# Reading an interface: a minibinder on the copper chaperone PCu(A)C

## The target and its site

The target was the copper chaperone PCu(A)C from a gammaproteobacterium, and the sequence shown may be only one domain of it. Proteins of this family help deliver copper to cytochrome oxidase.

Target sequence: MNTIRSYLKYFVIILIGFQGSLVHSFMSGVEKEKDGGQKLEITSGVIHMGPKSVNVFAGYGVFENNSDKNIEIYKLTSPVFDKTEIHSTKISNSGTAKMIKLESLLIPADKNVKLNHGAKHVMFLGKRRDLKIGEIIKVVAYDRNEIRYMLHFKVIDPRDSNKHSDHHHHAH

The site was built mostly from strands and loops. Target Val54, Val56, Met99, Met123 and Leu125 gave it a nonpolar character, and His48, His87, His117 and His121 added polar rings. Asp82 and Lys83 supplied charge, while Pro158, Arg159 and Asn162 came from a helix.

The binder was a 71-residue protein of three helices.

Starting design: MEIDESVFEKVKAIVKNVDNSEEVDKLMEALAKEAGYEIKKNPNEAERDLRLDYIIIAIGLVMYYKEKRKS

Predicted complex (target, then binder):
Amino acid sequence: MNTIRSYLKYFVIILIGFQGSLVHSFMSGVEKEKDGGQKLEITSGVIHMGPKSVNVFAGYGVFENNSDKNIEIYKLTSPVFDKTEIHSTKISNSGTAKMIKLESLLIPADKNVKLNHGAKHVMFLGKRRDLKIGEIIKVVAYDRNEIRYMLHFKVIDPRDSNKHSDHHHHAH
Amino acid sequence: MEIDESVFEKVKAIVKNVDNSEEVDKLMEALAKEAGYEIKKNPNEAERDLRLDYIIIAIGLVMYYKEKRKS
């Protein structure tokens, strides 16, 4: 029996499983020196695809603070856009909507903050490349303590919220 | 006031090529009024109107290119 061949087989299996698990743990640990990198998430993060000729996009979703501390996001970045900002929509006394850039967004401890049209939303400004329906856009959020959070936004067509089984049947 | 693809082309043409800030301001005012109407019409709904989504994008486009012109 070739003992060296047996060790090689086990060594490869251990390395594959170990490296897979270690890679996930290593990246999380390195990026979360202050143990805050996984505490803020966005649920149902989406980018609404607009007309093909525009380079500005609206983003929605739900910020979830899964910690016992307030998180105040003051900055968003993404390599896909010139600027990524949080905007608020306010209704004036005359009934005119005003969109303003927020200097920061507070997500209270153990709470959620919903992003939607009549309130707060993300503005993705100046695309550096074309977006594709279904792709995931990475966004880095920075809090006041300089902890970074990786957020994911899925590009969707808001006019086609149904699955393709509804209206895409070309084989009639 | 309707929001469709032709509005976005007009917004781009005005804010990228026109040095007249008055025309940009008029467009922004029209978009802001339309957005306010859509919000007031459905203030308590969690669902958004597709129309409001496009108005928000148009407003964002105006704001983005106005910022670039000032620099």

In the starting model, binder Phe8 on helix 1 rested against target Pro51 and Val54. Ile39 on helix 2 met target Ile91. Helix 3 did most of the work: Ile56, Ile59 and Met63 covered target Met99, and Asp53 hydrogen-bonded to target His48, Tyr60 and His117.

Structures and outcomes alike were computed, not measured, so experiments might show something different. Each trial altered the working design, meaning the best version so far, and was kept only if predicted to bind better.

## Trial 1: I57V and Y64W

According to the prediction, the variant with I57V and Y64W, both on helix 3, bound the target worse than the working design, which stayed as it was. Val57 still touched target Val54, as Ile57 had. Tyr64 had hydrogen-bonded to target Asp82 and covered Leu125 and Gly126; Trp64 kept the covering, added Asn55 and Val56, but lost the hydrogen bond. Binder Tyr65 also lost its hydrogen bond to target Asn55. The missing polar contacts may have outweighed the wider ring, though the pair could not be separated here.

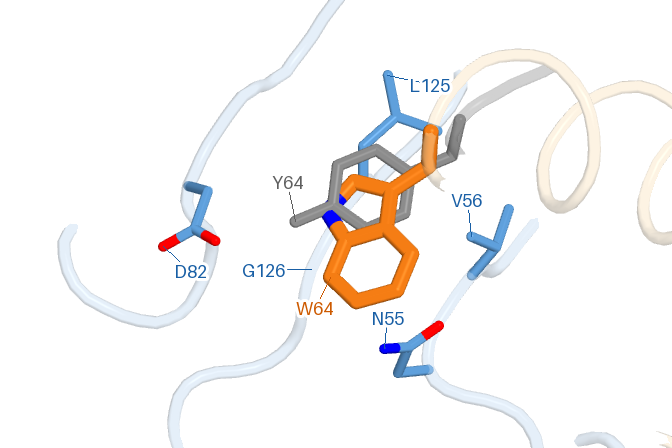
Y64W, with the old side chain in gray, the new one in orange and target residues Asn55, Val56, Asp82, Leu125 and Gly126 in blue. Each close-up shows one of several predicted models, with close polar atoms joined by dashes; some don't hold up in repeat predictions, and the text doesn't count them.

## Trial 2: F8I and D53P

F8I on helix 1 and D53P on helix 3, when compared with the working design, produced much looser predicted binding, and neither was kept. Before the change, Phe8 lay on target Pro51 and Val54, while Asp53 hydrogen-bonded to target His48, Tyr60 and His117. Afterward, the model could not place either new residue reliably. Proline fits poorly inside a helix, which may have contributed, but the share owed to each mutation is unknown.

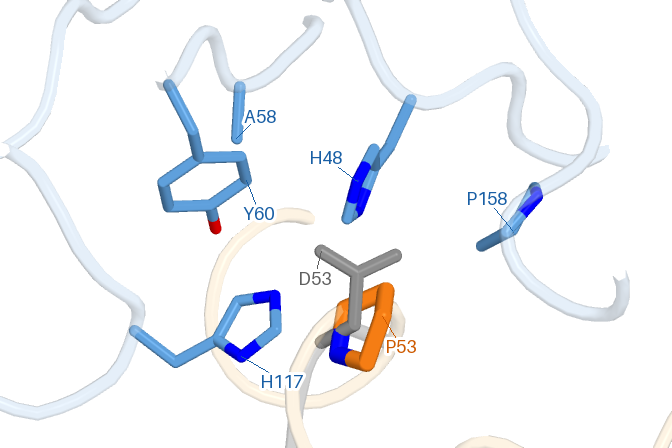
D53P, shown with target residues His48, Ala58, Tyr60, His117 and Pro158.

## Trial 3: F8P, I39L, L61M and Y64E

With F8P, I39L, L61M and Y64E in place, the target was predicted to be engaged worse than by the working design, which was retained. Pro8 and Leu39 held no lasting contact, whereas Phe8 had met target Pro51 and Val54, and Ile39 had met Ile91. Met61 kept Leu61's place against target Val54 and Val56. Glu64 formed a salt bridge with target Lys83 and touched Leu125, but Tyr64's contacts with Asp82 and Gly126 were gone. The binder also shifted, and Tyr65 lost its bond to target Asn55. One new charge pair probably did not repay so much lost contact.

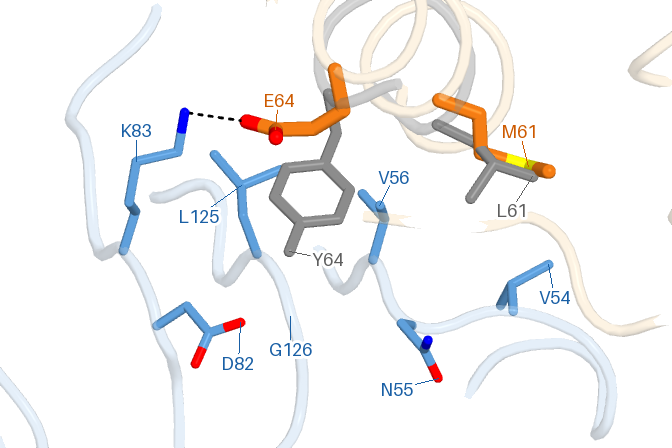
Y64E and L61M, shown with target residues Val54, Asn55, Val56, Asp82, Lys83, Leu125 and Gly126.

## Trial 4: F8I, D53N, Y64F and E67L

The variant carrying F8I, D53N, Y64F and E67L was predicted to bind the target less tightly than the working design, so none of the four was carried forward. Ile8 made no lasting contact. Asn53 still lay on target His48 and hydrogen-bonded to Tyr60, but Asp53's bonds to His48 and His117 disappeared. Phe64 spread over target Asn55, Val56, Leu125 and Gly126 without the bond to Asp82, and Leu67 settled on Lys83, which Glu67 had only grazed. The binder shifted, and Tyr65 again lost its bond to target Asn55. Fewer hydrogen bonds may explain part of the result.

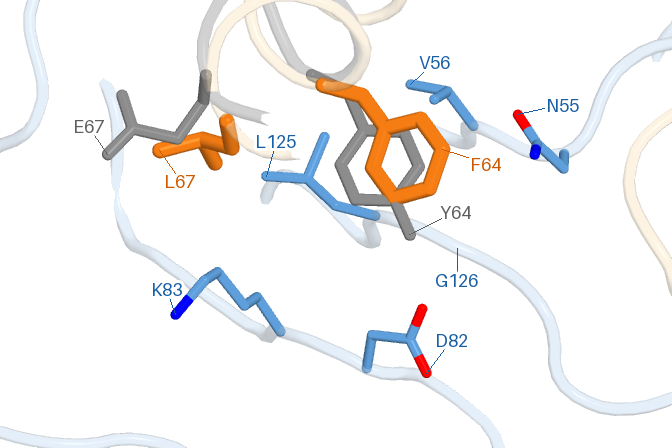
Y64F and E67L, shown with target residues Asn55, Val56, Asp82, Lys83, Leu125 and Gly126.

## Trial 5: Y64W

According to the prediction, the Y64W variant bound the target worse than the working design, which did not change. This was the helix 3 mutation from trial 1, now on its own. Trp64 still lay against target Leu125 and Gly126, but Tyr64's hydrogen bond to Asp82 was lost, as was Tyr65's to Asn55. A new contact between binder Asp4 and target Ser53 did not make up the difference. Tryptophan lacks tyrosine's hydroxyl, a plausible reason for the loss in this pose.

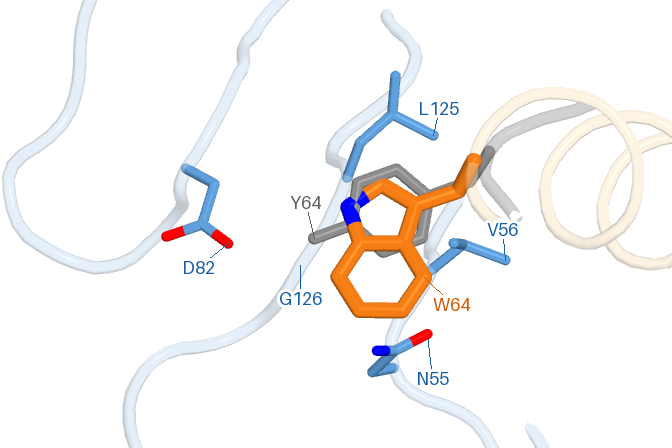
Y64W on its own, shown with target residues Asn55, Val56, Asp82, Leu125 and Gly126.

## Trial 6: K12Q

K12Q on helix 1, when compared with the working design, produced tighter predicted binding and became part of a new working design. Lys12 had hydrogen-bonded to the backbone of target Ser53, yet Gln12 held no lasting contact at all. The gains appeared at the start of the binder: the Met1 backbone hydrogen-bonded to target Asn55 and to the backbone of Lys127, and Ile3 rested on Ser53. The contacts do not show why changing residue 12 would bring these about.

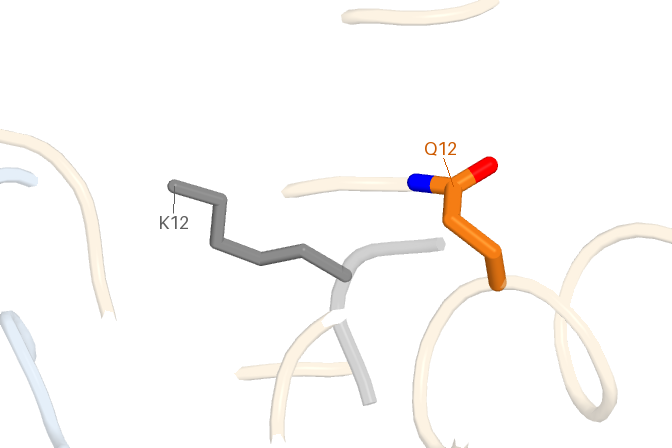
K12Q, with the old binder laid onto the new pose and no target residue close enough to be drawn.

## Trial 7: A32G and I57V

With A32G on helix 2 and I57V on helix 3 in place, the target was predicted to be engaged better than by the working design, and both were carried forward. Ala32 had no lasting contact in that design; the Gly32 backbone hydrogen-bonded to the backbone of target Ala97. Val57 only grazed target Val54, Val56 and Ala58, less than Ile57 had offered. The binder shifted, so Met1 lost its bonds, while Glu5 formed a salt bridge with target Arg159 and Phe8 settled on Pro51 and Val54. Glycine's small size may have eased the backbone approach, but the two mutations were not tested apart.

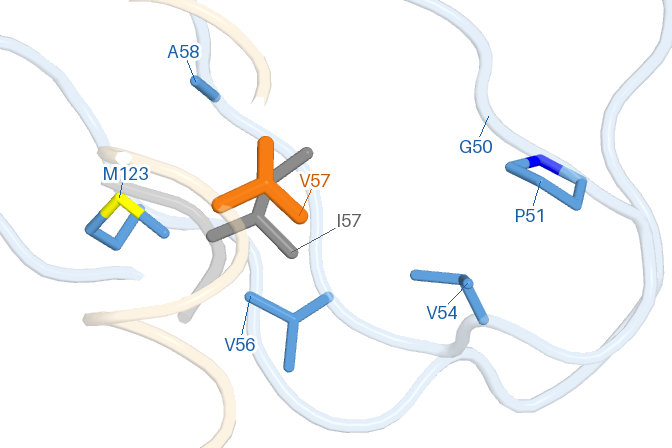
I57V, shown with target residues Gly50, Pro51, Val54, Val56, Ala58 and Met123.

## Trial 8: E29M, I56V, I59Q and G60N

The variant with E29M on helix 2 and I56V, I59Q and G60N on helix 3 was predicted to bind the target less tightly than the working design, which stood. Met29 grazed target Thr96 much as Glu29 had. Val56 kept target Met99 and His121 and exchanged His117 for Met123. Gln59 stayed on Met99, and Asn60 gained a hydrogen bond to His87. Elsewhere, Met63 left His87 and Tyr65 lost its bond to Asn55. Polar glutamine may suit nonpolar Met99 poorly, but four changes together leave the cause open.

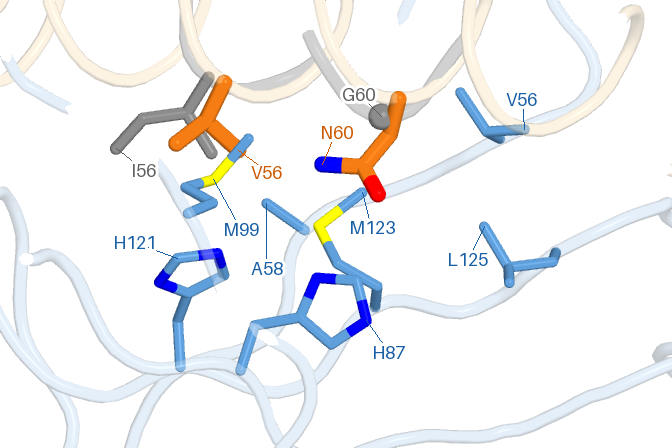
I56V and G60N, shown with target residues Val56, Ala58, His87, Met99, His121, Met123 and Leu125.

## Trial 9: D53H

According to the prediction, the D53H variant bound the target better than the working design and replaced it. Asp53, on helix 3, had hydrogen-bonded to target His48 and Tyr60 and lain against His48 and His117. His53 kept the bond to Tyr60 and the contact with His48, and reached Pro158. Ile39 also met target Ile91, while Glu5 lost its salt bridge with Arg159. Histidine's larger aromatic ring probably offered more surface to His48 and Pro158 than aspartate could.

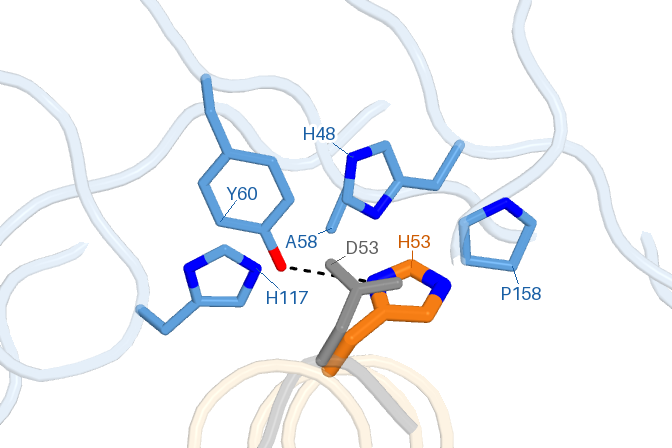
D53H, shown with target residues His48, Ala58, Tyr60, His117 and Pro158.

## Trial 10: I56K, G60I, Y64D and E67W

I56K, G60I, Y64D and E67W, all on helix 3, when compared with the working design, produced much looser predicted binding, and all were dropped. Lys56 kept Ile56's contacts with target Met99, His117 and His121 and even added hydrogen bonds to His121 and the backbone of His117. Ile60 lay on Val56, Met99 and Met123. Asp64, however, lost every contact Tyr64 had made with Asn55, Val56, Leu125 and Gly126, and Trp67 merely grazed Lys83. Aspartate is probably too small and too charged to cover that patch, though the other changes may share the blame.

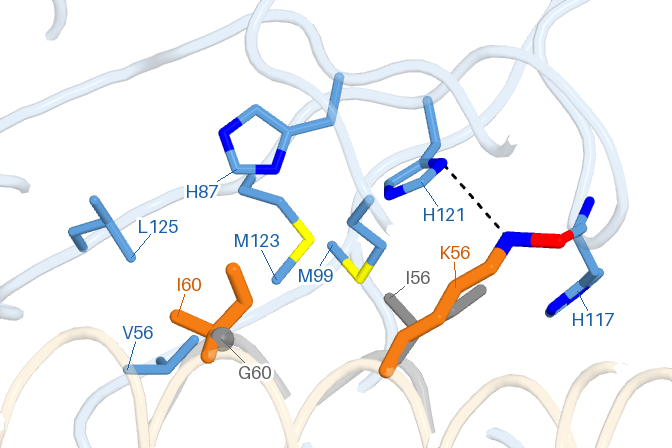
I56K and G60I, shown with target residues Val56, His87, Met99, His117, His121, Met123 and Leu125.

## Trial 11: F8L, V15L, I39L and Y64W

With F8L, V15L, I39L and Y64W in place, the target was predicted to be engaged better than by the working design, and all four were carried forward. Leu8 kept target Val54 but left Pro51. Residue 15 had no lasting contact before or after, and Leu39 held Ile91 and Gly118 as Ile39 had. Trp64 stayed on Val56, Leu125 and Gly126 and added Asp82 and Lys83. Gln12 now hydrogen-bonded to Ser53. By this stage Tyr64 no longer bonded to Asp82, so tryptophan's extra surface may have cost less than in trial 5; the group's gain cannot be assigned to it alone.

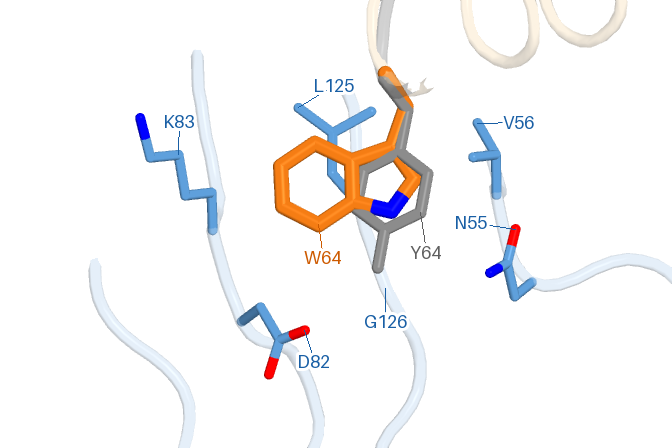
Y64W, shown with target residues Asn55, Val56, Asp82, Lys83, Leu125 and Gly126.

## Trial 12: Y37E and L61M

The variant with Y37E on helix 2 and L61M on helix 3 was predicted to bind the target about as tightly as the working design, which was kept. Tyr37 had only grazed target Gly95, and Glu37 touched nothing lastingly. Met61 held Val54 and Val56 just as Leu61 had, plausibly because both side chains are nonpolar and similar in size. Leu8 moved from Val54 to Pro51, and His53 lost its bond to His48.

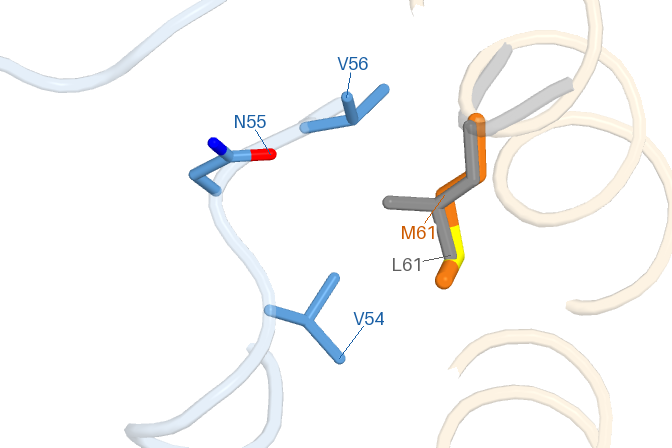
L61M, shown with target residues Val54, Asn55 and Val56.

## Trial 13: K40L

According to the prediction, the K40L variant bound the target no differently from the working design, which was kept. Lys40, on helix 2, had rested on target Gly95; Leu40 turned to Ile91 instead. Ile56 lost its contact with Met123. One modest contact seems to have been traded for another.

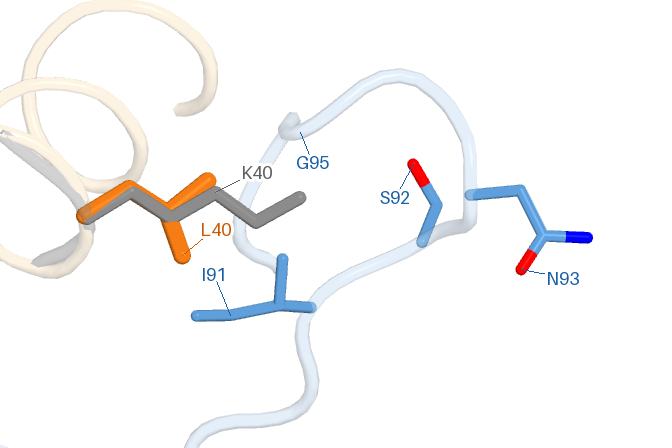
K40L, shown with target residues Ile91, Ser92, Asn93 and Gly95.

## Trial 14: E5D, E29Q, A46E and Y54Q

E5D, E29Q, A46E and Y54Q, spread over all three helices, when compared with the working design, produced much looser predicted binding, and none was kept. Glu5 had lain on target Pro51, Ala46 had touched Asn162 and bonded to it through its backbone, and Tyr54 had covered Pro158. Their replacements held none of these contacts. Gln29 grazed Thr96 as Glu29 had. Losing three footholds together is a likely reason, but their separate weights are unknown.

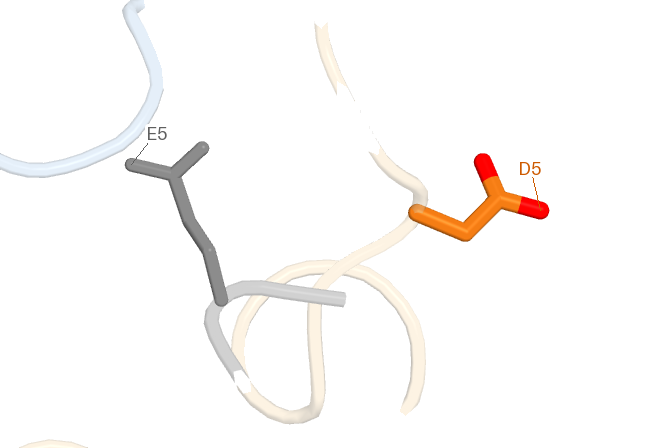
E5D, with the old binder laid onto the new pose and no target residue close enough to be drawn.

## Trial 15: I56Y

With I56Y in place, the target was predicted to be engaged as well as by the working design, which remained unchanged. Ile56, on helix 3, had covered target Met99, His117, His121 and Met123. Tyr56 kept the first three, lost Met123, and hydrogen-bonded to Thr89 and the backbone of His117. The new polar contacts may have balanced the lost one.

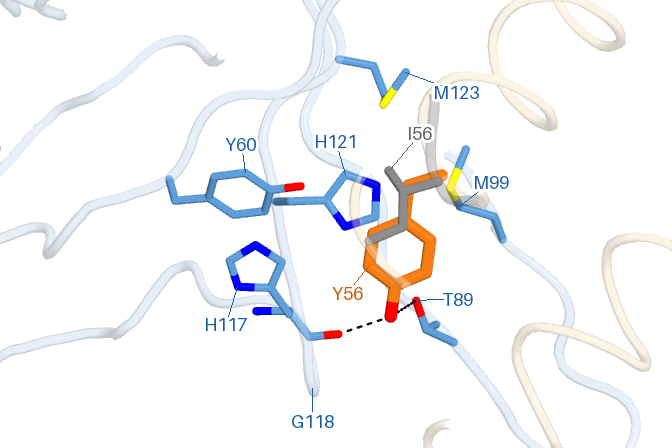
I56Y, shown with target residues Tyr60, Thr89, Met99, His117, Gly118, His121 and Met123.

## Trial 16: E5M, A35I, L50Q and L52S

The variant with E5M, A35I, L50Q and L52S was predicted to bind the target far less tightly than the working design, so none was adopted. Met5 stayed on target Pro51, and Ile35 grazed Ala97 as Ala35 had. On helix 3, Leu50 had pressed on Pro158 and Arg159, and Leu52 on His117; Gln50 and Ser52 only grazed the surface. Asp49 also left His117. Swapping two leucines for polar side chains probably weakened the nonpolar contact, though no single change was isolated.

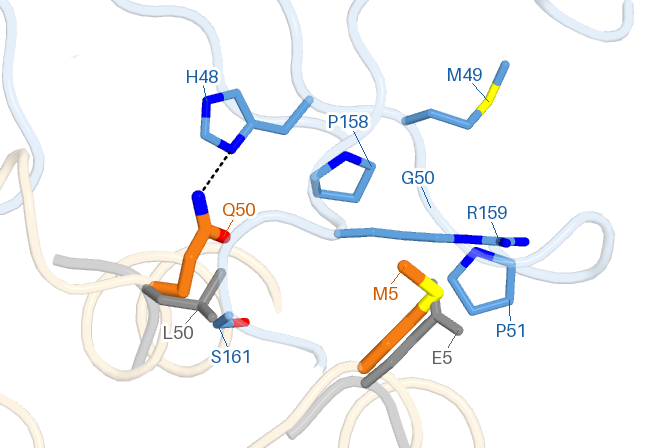
L50Q and E5M, shown with target residues His48, Met49, Gly50, Pro51, Pro158, Arg159 and Ser161.

## The final design

The overall best was the design from trial 11, predicted to bind far better than the start. It carried F8L, K12Q, V15L, A32G, I39L, D53H, I57V and Y64W.

Final design: MEIDESVLEKVQAILKNVDNSEEVDKLMEALGKEAGYELKKNPNEAERDLRLHYIIVAIGLVMWYKEKRKS

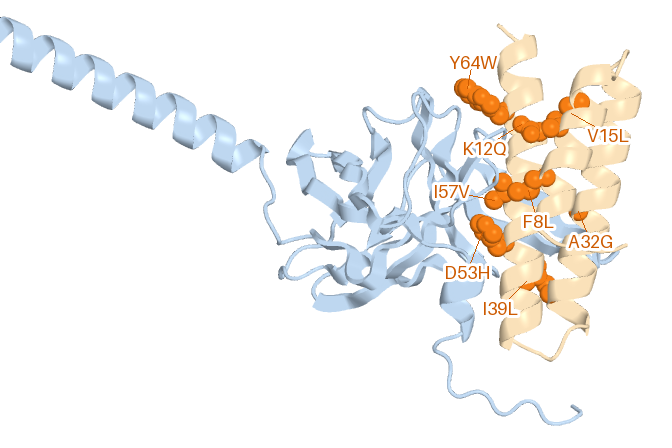
The whole final complex, with the target in pale blue, the binder in pale orange and the side chains that differ from the start as orange spheres.

## What this target wants from a binder

The predictions favor a helix 3 that is nonpolar where it meets the target's methionines and valines. At binder position 56, isoleucine and tyrosine did equally well against target Met99, His117 and His121; valine and lysine appeared only in losing groups. Leucine or methionine served at 61. Leucines at 50 and 52 and tyrosine at 54 look worth keeping, since polar replacements came with large predicted losses, though always in groups.

Position 53 favored histidine, which beat aspartate on its own beside target His48, Tyr60 and Pro158. Proline there is best avoided.

Position 64 wants a large aromatic side chain, but which one depends on the pose. Tyrosine was better while it bonded to target Asp82; tryptophan joined a winning group once that bond had gone. Acidic replacements came only with losses.

On helix 1, glutamine at 12 was favored over lysine. Leucine at 8 belonged to a winning group, while isoleucine and proline there appeared only in losing ones. On helix 2, glycine at 32 came with a backbone bond to target Ala97, though it was never tested alone. Position 40 tolerated either lysine or leucine, so it seems a poor place to look for large gains.